The target was an ArsR/SmtB family metalloregulator, a transcription factor from Gordonia.

Target sequence: MPVVTHLKQRSRHMPCRLLTRHADRARSEQVHYDRLVHMYAHDEVRGWGAQGPSDDVIDAASVLLRMLADPTRMRILWLLGQREYDVATLAEDLQTARPAISQHLAKLKLAGLVQSSKDGRRSVYSLRGLHLHELLTEVFSAADGTAARTGDSCGVMPQTRLC

Starting minibinder sequence: EEEEEEEEEEEEEELTEEQKELKEELKMLEEEDAQMVEEFQKKVEEEQRQGGSGSYRYFSREHIDFLLELDEQEKEMNAVKRKLKQ

Here is the predicted structure of the unmutated complex.
Amino acid sequence: MPVVTHLKQRSRHMPCRLLTRHADRARSEQVHYDRLVHMYAHDEVRGWGAQGPSDDVIDAASVLLRMLADPTRMRILWLLGQREYDVATLAEDLQTARPAISQHLAKLKLAGLVQSSKDGRRSVYSLRGLHLHELLTEVFSAADGTAARTGDSCGVMPQTRLC
Amino acid sequence: EEEEEEEEEEEEEELTEEQKELKEELKMLEEEDAQMVEEFQKKVEEEQRQGGSGSYRYFSREHIDFLLELDEQEKEMNAVKRKLKQ
């Protein structure tokens, strides 16, 4: 039986179709649908160029990184990158008290990193956006300190990462 | 015939006075943290009600500042937790 490699190989611009119903800030009025399509249809999402991101984006990124710097929240976010969870199953899998998990989830939701929906009388949580899972993967890889198997030749495919 | 059930209780280590004070401080900080989160949730809900359209906002300056305050409170809580672990 062939092995199912993880989900899918990363293509160069696998679009993430999880952009929520509204764009970030309202620079223009009734064109948010056009904005969503424009951002989505064209893969220069990070075209800050030489000017770099605005101070507001930098401040928001700083807050994002502070929220990620908690070990329990990292574990929560990693699990949510695999599938949806409610508080009870997160608490069980992380062996952490439900009130603590609920408190972390509330903070993550206020920070815009997770979202919730109702499934009957309980809330089910998921990540907002695929970029967060990829970010965490890179952070964990860097922290592991393991070069990508430098002992064997690195396989035949060139690494397409930019430096 | 009758069976006696022995209750097995895990004995807690005896806490020093410093540890008791740190636990009380942690409890107060945790209550404040929950209160800050609840108050901000109410503010976000109020803003959504005024918006009417259900428009989603990312990060106003006030939102960023509040998240920074949460981070500072959490650092204080973590410092107390570290002292409890010695």
């Amino acid at each position: 039986m062939p092995v199912v490699t993880h989900l899918k190989q990363r293509s160069r611009h696998m679009p993430c179709r999880l952009l929520t119903r509204h764009a970030d800030r309202a620079r223009s009025e009734q064109v948010h649908y056009d904005r969503l399509v424009h951002m989505y249809a064209h893969d220069e999402v990070r075209g800050w160029g030489a000017q770099g991101p605005s101070d507001d984006v930098i401040d928001a990124a700083s807050v994002l990184l502070r929220m990620l710097a908690d070990p329990t929240r990292m574990r929560i976010l990693w699990l949510l990158g695999q599938r949806e969870y409610d508080v009870a199953t997160l608490a069980e899998d992380l062996q952490t008290a439900r009130p603590a998990i609920s408190q972390h989830l509330a903070k993550l939701k206020l920070a815009g990193l997770v979202q919730s929906s109702k499934d009957g009388r309980r809330s089910v949580y998921s990540l907002r956006g695929l970029h967060l899972h990829e970010l965490l993967t890179e952070v964990f890889s860097a922290a592991d300190g393991t070069a990508a198997r430098t002992g064997d030749s690195c396989g035949v495919m060139p690494q397409t990462r930019l430096c | 015939e009758e069976e006696e059930e022995e209750e097995e209780e895990e004995e807690e280590e005896e806490l020093t006075e410093e540890q008791k004070e740190l636990k009380e401080e942690l409890k107060m900080l945790e209550e404040e943290d929950a209160q800050m989160v609840e108050e901000f949730q109410k503010k976000v809900e109020e803003e959504q009600r005024q918006g009417g359209s259900g428009s989603y906002r990312y990060f106003s300056r006030e939102h960023i500042d509040f998240l920074l305050e949460l981070d500072e409170q959490e650092k204080e809580m973590n410092a107390v937790k570290r002292k409890l672990k010695q």

All structures and effects on binding were predicted in silico, and none was measured.

The first step introduced Gln41Ser and Leu67Val into the starting binder, which served as the reference. As far as binding went, the pair was predicted to be detrimental, and it was discarded. Binder Leu67 had packed against target Val63, Leu110 and Ala111. In a shifted pose, the shorter valine kept target Val63 and met Met67 but lost Leu110 and Ala111. Binder Ser41 only grazed target Leu110, on which the glutamine had rested. Reduced cover of this nonpolar patch was a plausible cause, although the mutations were not separated.

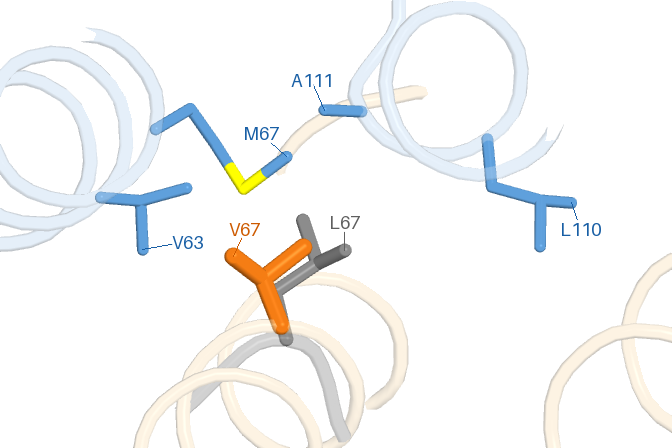
Leu67Val beside target Val63, Met67, Leu110 and Ala111, with the old side chain in gray, the new one in orange and target residues in blue. Each close-up shows one of several predicted models, with close polar atoms joined by dashes; only those that persist from model to model count as bonds in the text.

The next step combined Gly54Gln and Phe59Leu, both in a binder loop. The variant roughly tied with the reference on predicted affinity and was not adopted. Position 54 made no stable contact with either residue. Binder Phe59 had packed on target Ala60 and Ala111, whereas leucine merely brushed Ala111. As the pose moved, binder Val37 gained packing on target Gln103 and binder Val44 on target Leu110, which may have offset the loss.

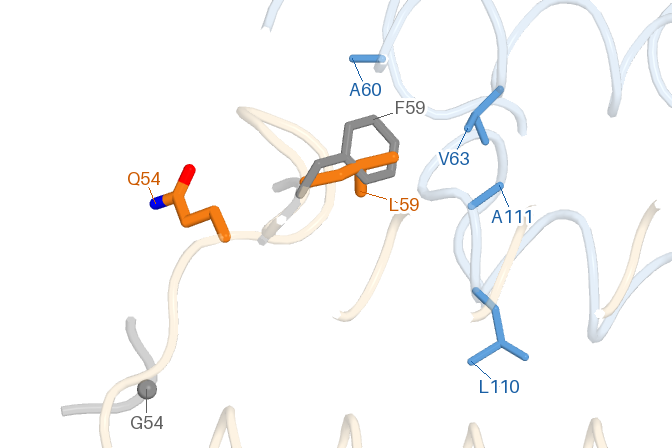
Phe59Leu and Gly54Gln, shown with target Ala60, Val63, Leu110 and Ala111.

Glu30Tyr and Val44Ala were then made in the binder's second helix. The variant was predicted to associate less readily than the reference and was set aside. Tyrosine packed on target Gln103, where the glutamate had made no steady contact, while alanine gave up the valine's marginal contact with target Leu110. The pose also shifted. These small contact changes did not clearly explain the result.

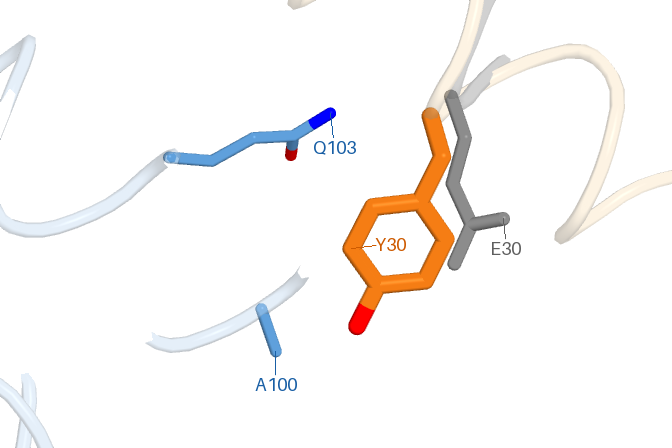
Glu30Tyr near target Ala100 and Gln103, with the old binder superposed on the new pose.

The following step paired His63Arg with Leu68Asp in the third helix. Modelled binding strength seemed lower than for the reference, which was retained. Arginine preserved the histidine's hydrogen bond to the backbone of target Leu110 and also packed on that residue. Aspartate replaced the leucine's packing on target Val63 and Arg66 with a salt bridge to Arg66. Placing a charge beside the nonpolar Val63 may have cost more than the bridge returned, though binder Phe59 also left target Ala111 in the altered pose.

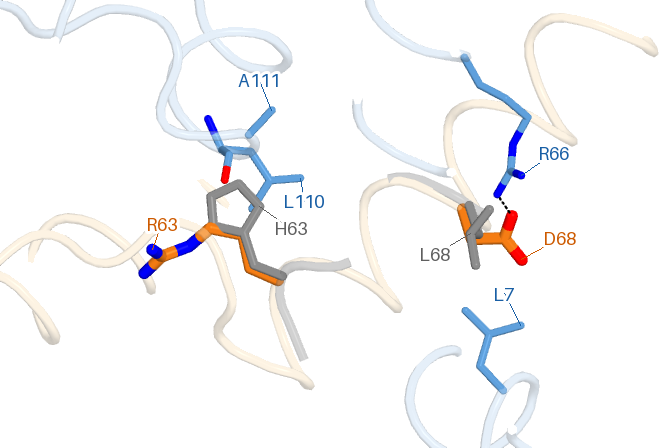
His63Arg and Leu68Asp with target Leu7, Arg66, Leu110 and Ala111, the old binder being overlaid on the new pose.

Glu30Val was next tested with Glu74Trp. The pair was predicted to be highly detrimental to binding and was dropped. Binder Glu74 had formed salt bridges with target Arg73 and Lys107, despite lying near the like charge of target Asp70. The variant could not be placed on the target with confidence, so its contacts were unknown. Since binder Glu30 had lacked a stable partner, exchanging the acid at 74 for a bulky, uncharged ring was the likelier cause.

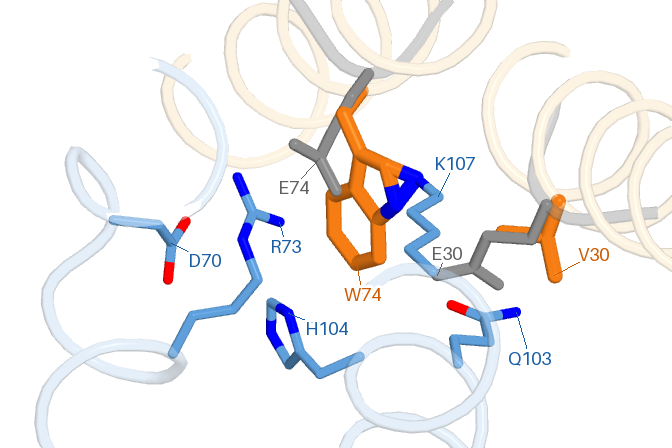
Glu74Trp and Glu30Val, shown with target Asp70, Arg73, Gln103, His104 and Lys107.

Arg61Asn and Asp71Gln followed, both in the third helix. Against the reference, the variant lost heavily on predicted affinity and was not kept. Binder Arg61 had formed salt bridges with target Asp56 and Asp59, but asparagine hardly reached Asp56. Binder Gln71 still packed on target Arg66 and hydrogen-bonded to the backbone of target Val63, yet lacked the aspartate's salt bridge to Arg66. The pose moved, and the result suggested that charge pairing mattered at one or both sites.

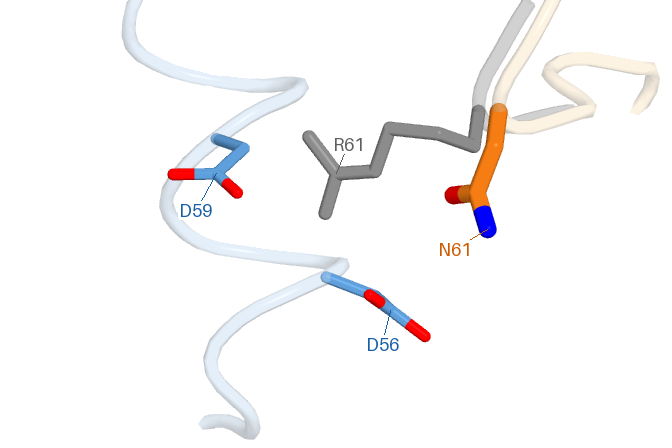
Arg61Asn beside target Asp56 and Asp59.

The next step joined His63Asn to Leu67Val. The variant was expected to bind less readily than the reference, which stayed in place. Asparagine lost the histidine's hydrogen bond to the backbone of target Leu110. Valine packed on target Val63, Met67 and Ala111 but, unlike leucine, missed Leu110. Both mutations thus withdrew from the same target residue, a possible source of the decline. The shifted pose also separated binder Arg61 from target Asp59 and binder Phe59 from target Ala111.

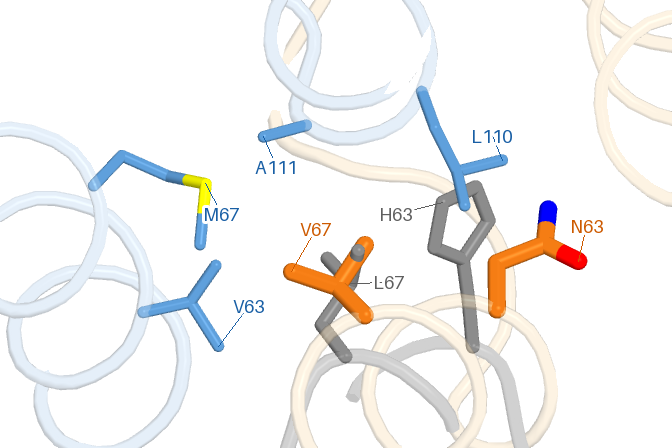
Leu67Val and His63Asn with target Val63, Met67, Leu110 and Ala111.

Leu67Val was then combined with the loop mutation Tyr56Trp. Computed binding strength fell below that of the reference, and neither was carried forward. The tyrosine had only skirted target Gly112 and Arg128, whereas tryptophan packed on target Leu110 and hydrogen-bonded to its backbone. Binder Val67 again met target Val63 and Met67 while losing Leu110 and Ala111. The new loop contacts apparently did not make up for the smaller side chain at 67.

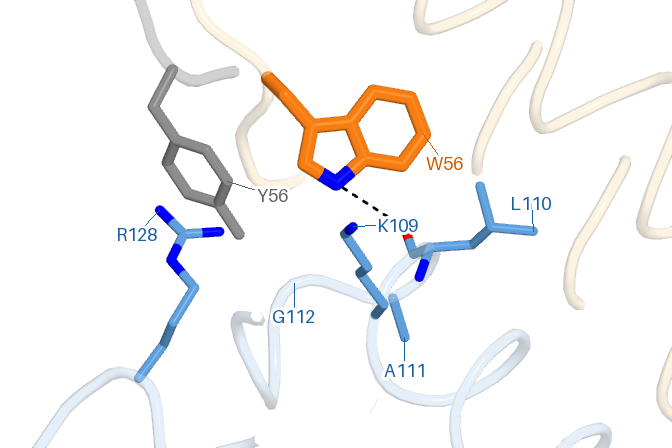
Tyr56Trp near target Lys109, Leu110, Ala111, Gly112 and Arg128, with the old binder superposed on the new pose.

Glu30Asn and Glu74Leu made up the next step. For target binding, the predicted effect was severely detrimental, and the reference was unchanged. No reliable pose was obtained. Leucine, like tryptophan, could not supply the salt bridges that binder Glu74 had made with target Arg73 and Lys107. The similar outcomes pointed to lost charge more than to bulk, although the noncontacting binder Glu30 had been replaced both times.

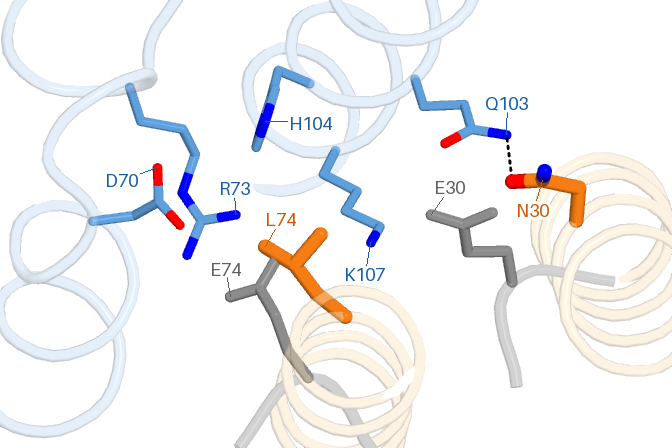
Glu74Leu and Glu30Asn, shown with target Asp70, Arg73, Gln103, His104 and Lys107.

Phe59Leu was then paired with Leu68Val. The variant was about even with the reference on predicted affinity and did not replace it. In a shifted pose, binder Leu59 kept target Ala60 but not Ala111, and binder Val68 kept target Arg66 but not Val63. Both positions seemed to tolerate a smaller nonpolar residue. Losing Val63 was therefore unlikely to be the whole explanation for the earlier Leu68Asp variant's result.

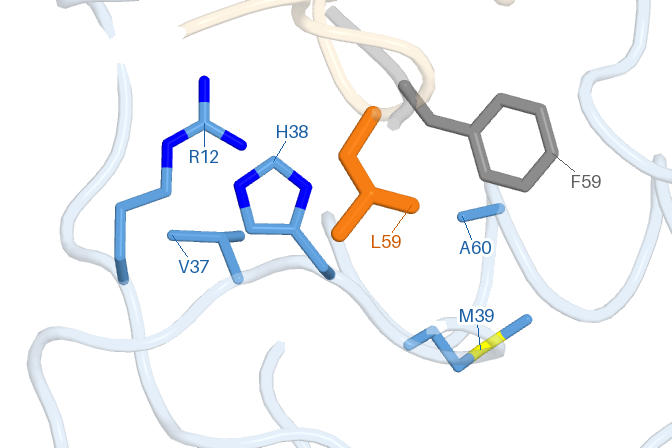
Phe59Leu with target Arg12, Val37, His38, Met39 and Ala60, the old binder being overlaid on the new pose.

Glu30Asn was next combined with Phe40Trp. The variant was modelled as associating less readily than the reference and was discarded. Position 30 still had no stable partner, and tryptophan packed on target Leu110 as phenylalanine had. With the change in pose, binder Tyr58 and Phe66 gained target Gly112 and Leu110, respectively, while binder Phe59 lost target Ala111. The contacts offered no clear reason for the decline.

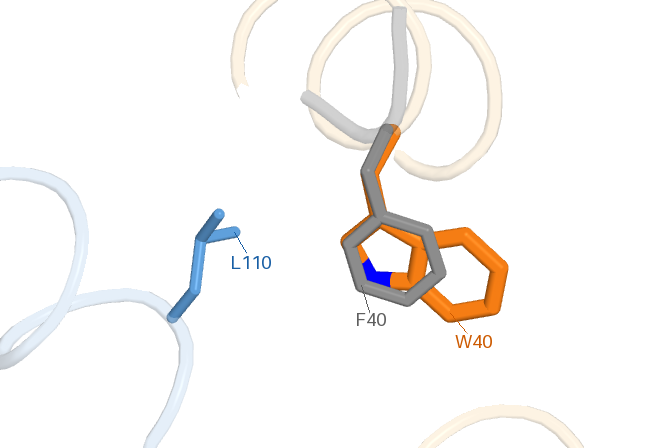
Phe40Trp beside target Leu110.

The following step made Ile64Val and Leu70Glu in the third helix. Predicted binding strength was far below that of the reference, which was retained. Binder Ile64 had packed on target Asp59, Ala60 and Val63, and binder Leu70 had lightly touched target Lys107. The variant's placement was too uncertain to assign contacts. A shorter side chain at 64 may have loosened the packing, or the added acid may have repelled nearby binder Asp71 and Glu74.

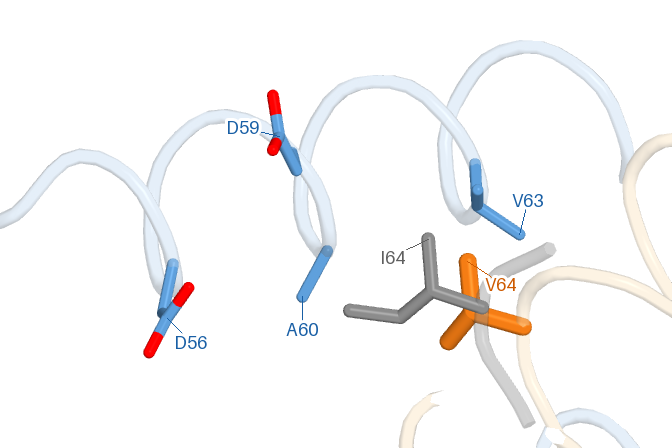
Ile64Val with target Asp56, Asp59, Ala60 and Val63, the variant being superposed on the earlier design's pose.

Gln41Gly and Leu68Met were tested next. As far as binding went, they were predicted to be roughly neutral, and they were not adopted. Although the pose shifted, methionine reproduced the leucine's packing on target Val63 and Arg66, as suited a flexible nonpolar residue of similar size. Glycine retained only a trace of the glutamine's contact with target Leu110. That contact thus appeared dispensable, making Leu67Val the likelier liability in the first step.

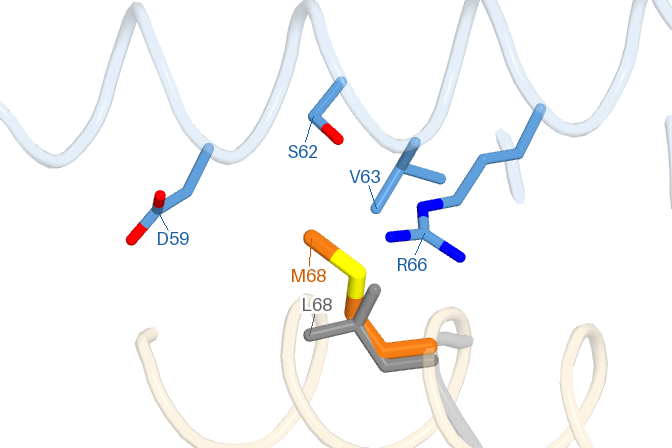
Leu68Met beside target Asp59, Ser62, Val63 and Arg66.

Gly54His was then introduced with Leu67Ile. The variant lost to the reference on predicted affinity and was set aside. Binder position 54 again made no lasting contact. In the shifted pose, isoleucine packed on target Val63, Met67 and Ala111 but lost Leu110, as valine had. Because isoleucine matches leucine in size, shape seemed to matter: side chains that branch close to the backbone may not extend across this patch.

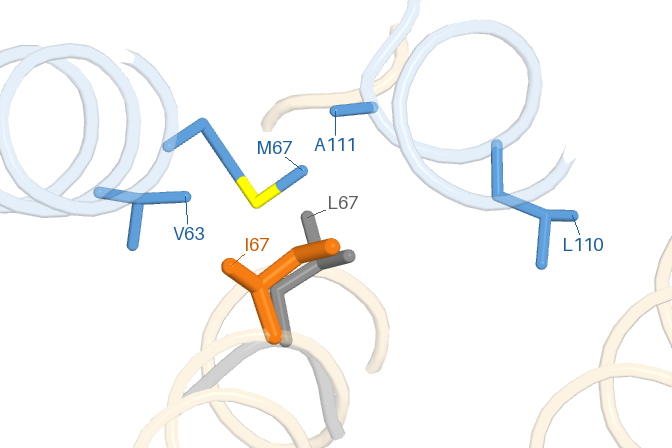
Leu67Ile with target Val63, Met67, Leu110 and Ala111.

The next step combined Gln41Glu and Leu67Phe. The variant was predicted to associate more readily than the reference and became the new reference, carrying both mutations forward. Phenylalanine kept the leucine's packing on target Val63, Leu110 and Ala111 and added Met67. Glutamate rested on target Leu110 as glutamine had. The pose shifted, bringing binder Phe66 onto target Leu110. It also broke binder Arg61's bridge to target Asp59, binder His63's hydrogen bond to target Leu110 and binder Ile64's packing on target Ala60. The ring's wider cover of the nonpolar patch probably outweighed these losses, though a contribution from Glu41 could not be excluded.

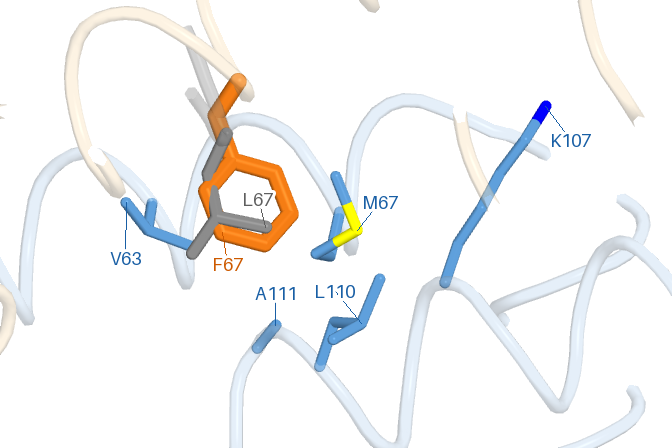
Leu67Phe with target Val63, Met67, Lys107, Leu110 and Ala111.

Ala34Leu and Glu41Leu were then made in the second helix. Modelled binding strength was much lower than for the new reference, and both were dropped. Binder Leu34 packed on target Gln103, which alanine had only grazed, and binder Leu41 packed on target Leu110 as glutamate had. The contacts did not account for so large a decline. The pose moved, perhaps because of the extra bulk at 34, but neither mutation was tested alone.

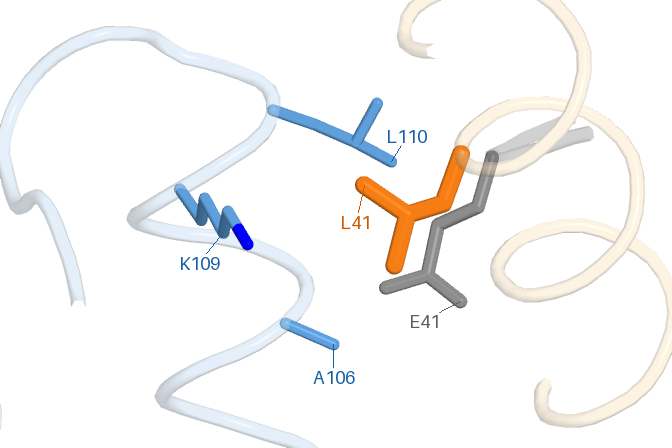
Glu41Leu beside target Ala106, Lys109 and Leu110.

Val37Asn was next paired with Tyr58His. The predicted effect on binding was strongly detrimental, so the reference was kept. Binder Val37 had packed on target Gln103 and Lys107, and binder Tyr58, in the loop, on target Asp56 and Val57. No dependable pose emerged for the variant. Each mutation put a more polar side chain at a packing site, and either could have weakened the fit.

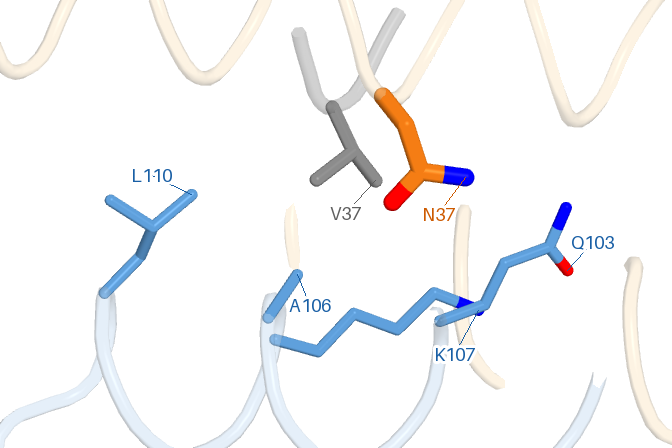
Val37Asn with target Gln103, Ala106, Lys107 and Leu110.

The following step introduced Glu4Gln and His63Lys. The variant beat the reference on predicted affinity, and both mutations were kept. Position 4, in the first helix, had no steady target contact before or after. Binder His63 had by now only skimmed target Leu110, whereas the longer, flexible lysine restored a hydrogen bond to its backbone. That bond was the likely source of the gain. Arginine had also made it in a variant that fared worse, but alongside Leu68Asp and in an earlier reference.

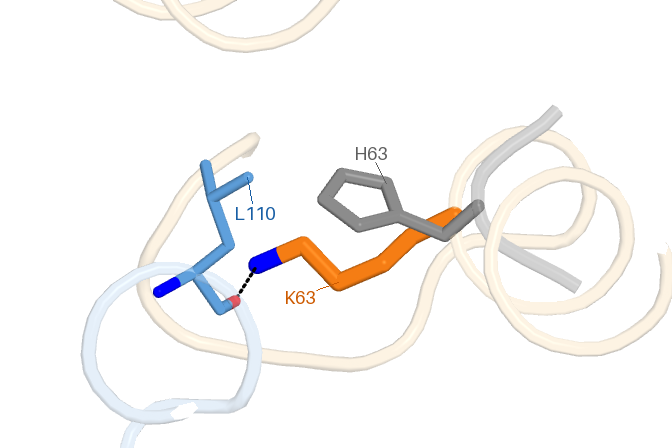
His63Lys beside target Leu110.

The best design overall carried Glu4Gln, Gln41Glu, His63Lys and Leu67Phe. It had a confidently modelled interface and was predicted to bind better than the starting binder.

Final sequence: EEEQEEEEEEEEEELTEEQKELKEELKMLEEEDAQMVEEFEKKVEEEQRQGGSGSYRYFSREKIDFFLELDEQEKEMNAVKRKLKQ

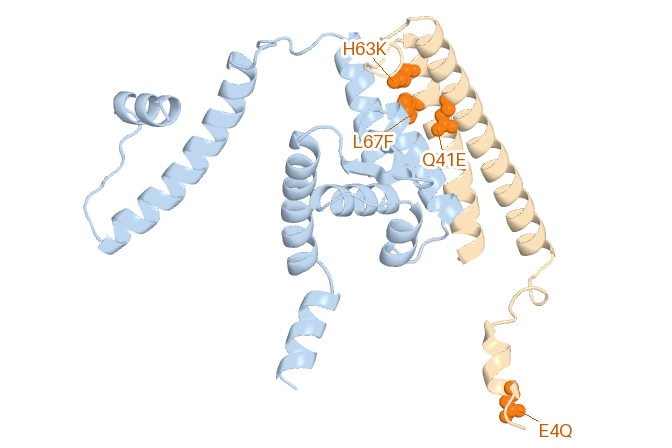
The whole final complex, with the target in pale blue, the binder in pale orange and side chains that differ from the start as orange spheres.

Taken together, the predictions favored broad cover of the nonpolar patch formed by target Val63, Met67, Leu110 and Ala111. Phenylalanine at binder position 67 spanned it, while valine and isoleucine appeared only in variants with weaker predicted binding. Binder Phe40 and Phe66 added packing on target Leu110, and a long hydrogen-bond donor at 63, lysine in the best design, reached its backbone. Binder Val37 and Ile64 seemed worth preserving, as did Tyr58. Positions 59 and 68 tolerated other nonpolar residues, whereas aspartate at 68 was disfavored in the pairing tested.

Around this patch, the predictions favored complementary charges: binder Glu74 against target Arg73 and Lys107, binder Asp71 against target Arg66, and binder Arg61 against target Asp56 or Asp59. Binder Asp33, never mutated, also engaged target Gln103 and Lys107. The largest predicted losses accompanied removal of the charges at 61, 71 or 74, more polar residues at 37 and 58, valine at 64 with glutamate at 70, and leucines at 34 and 41. Because mutations were always made in pairs, these preferences for individual positions remained inferences.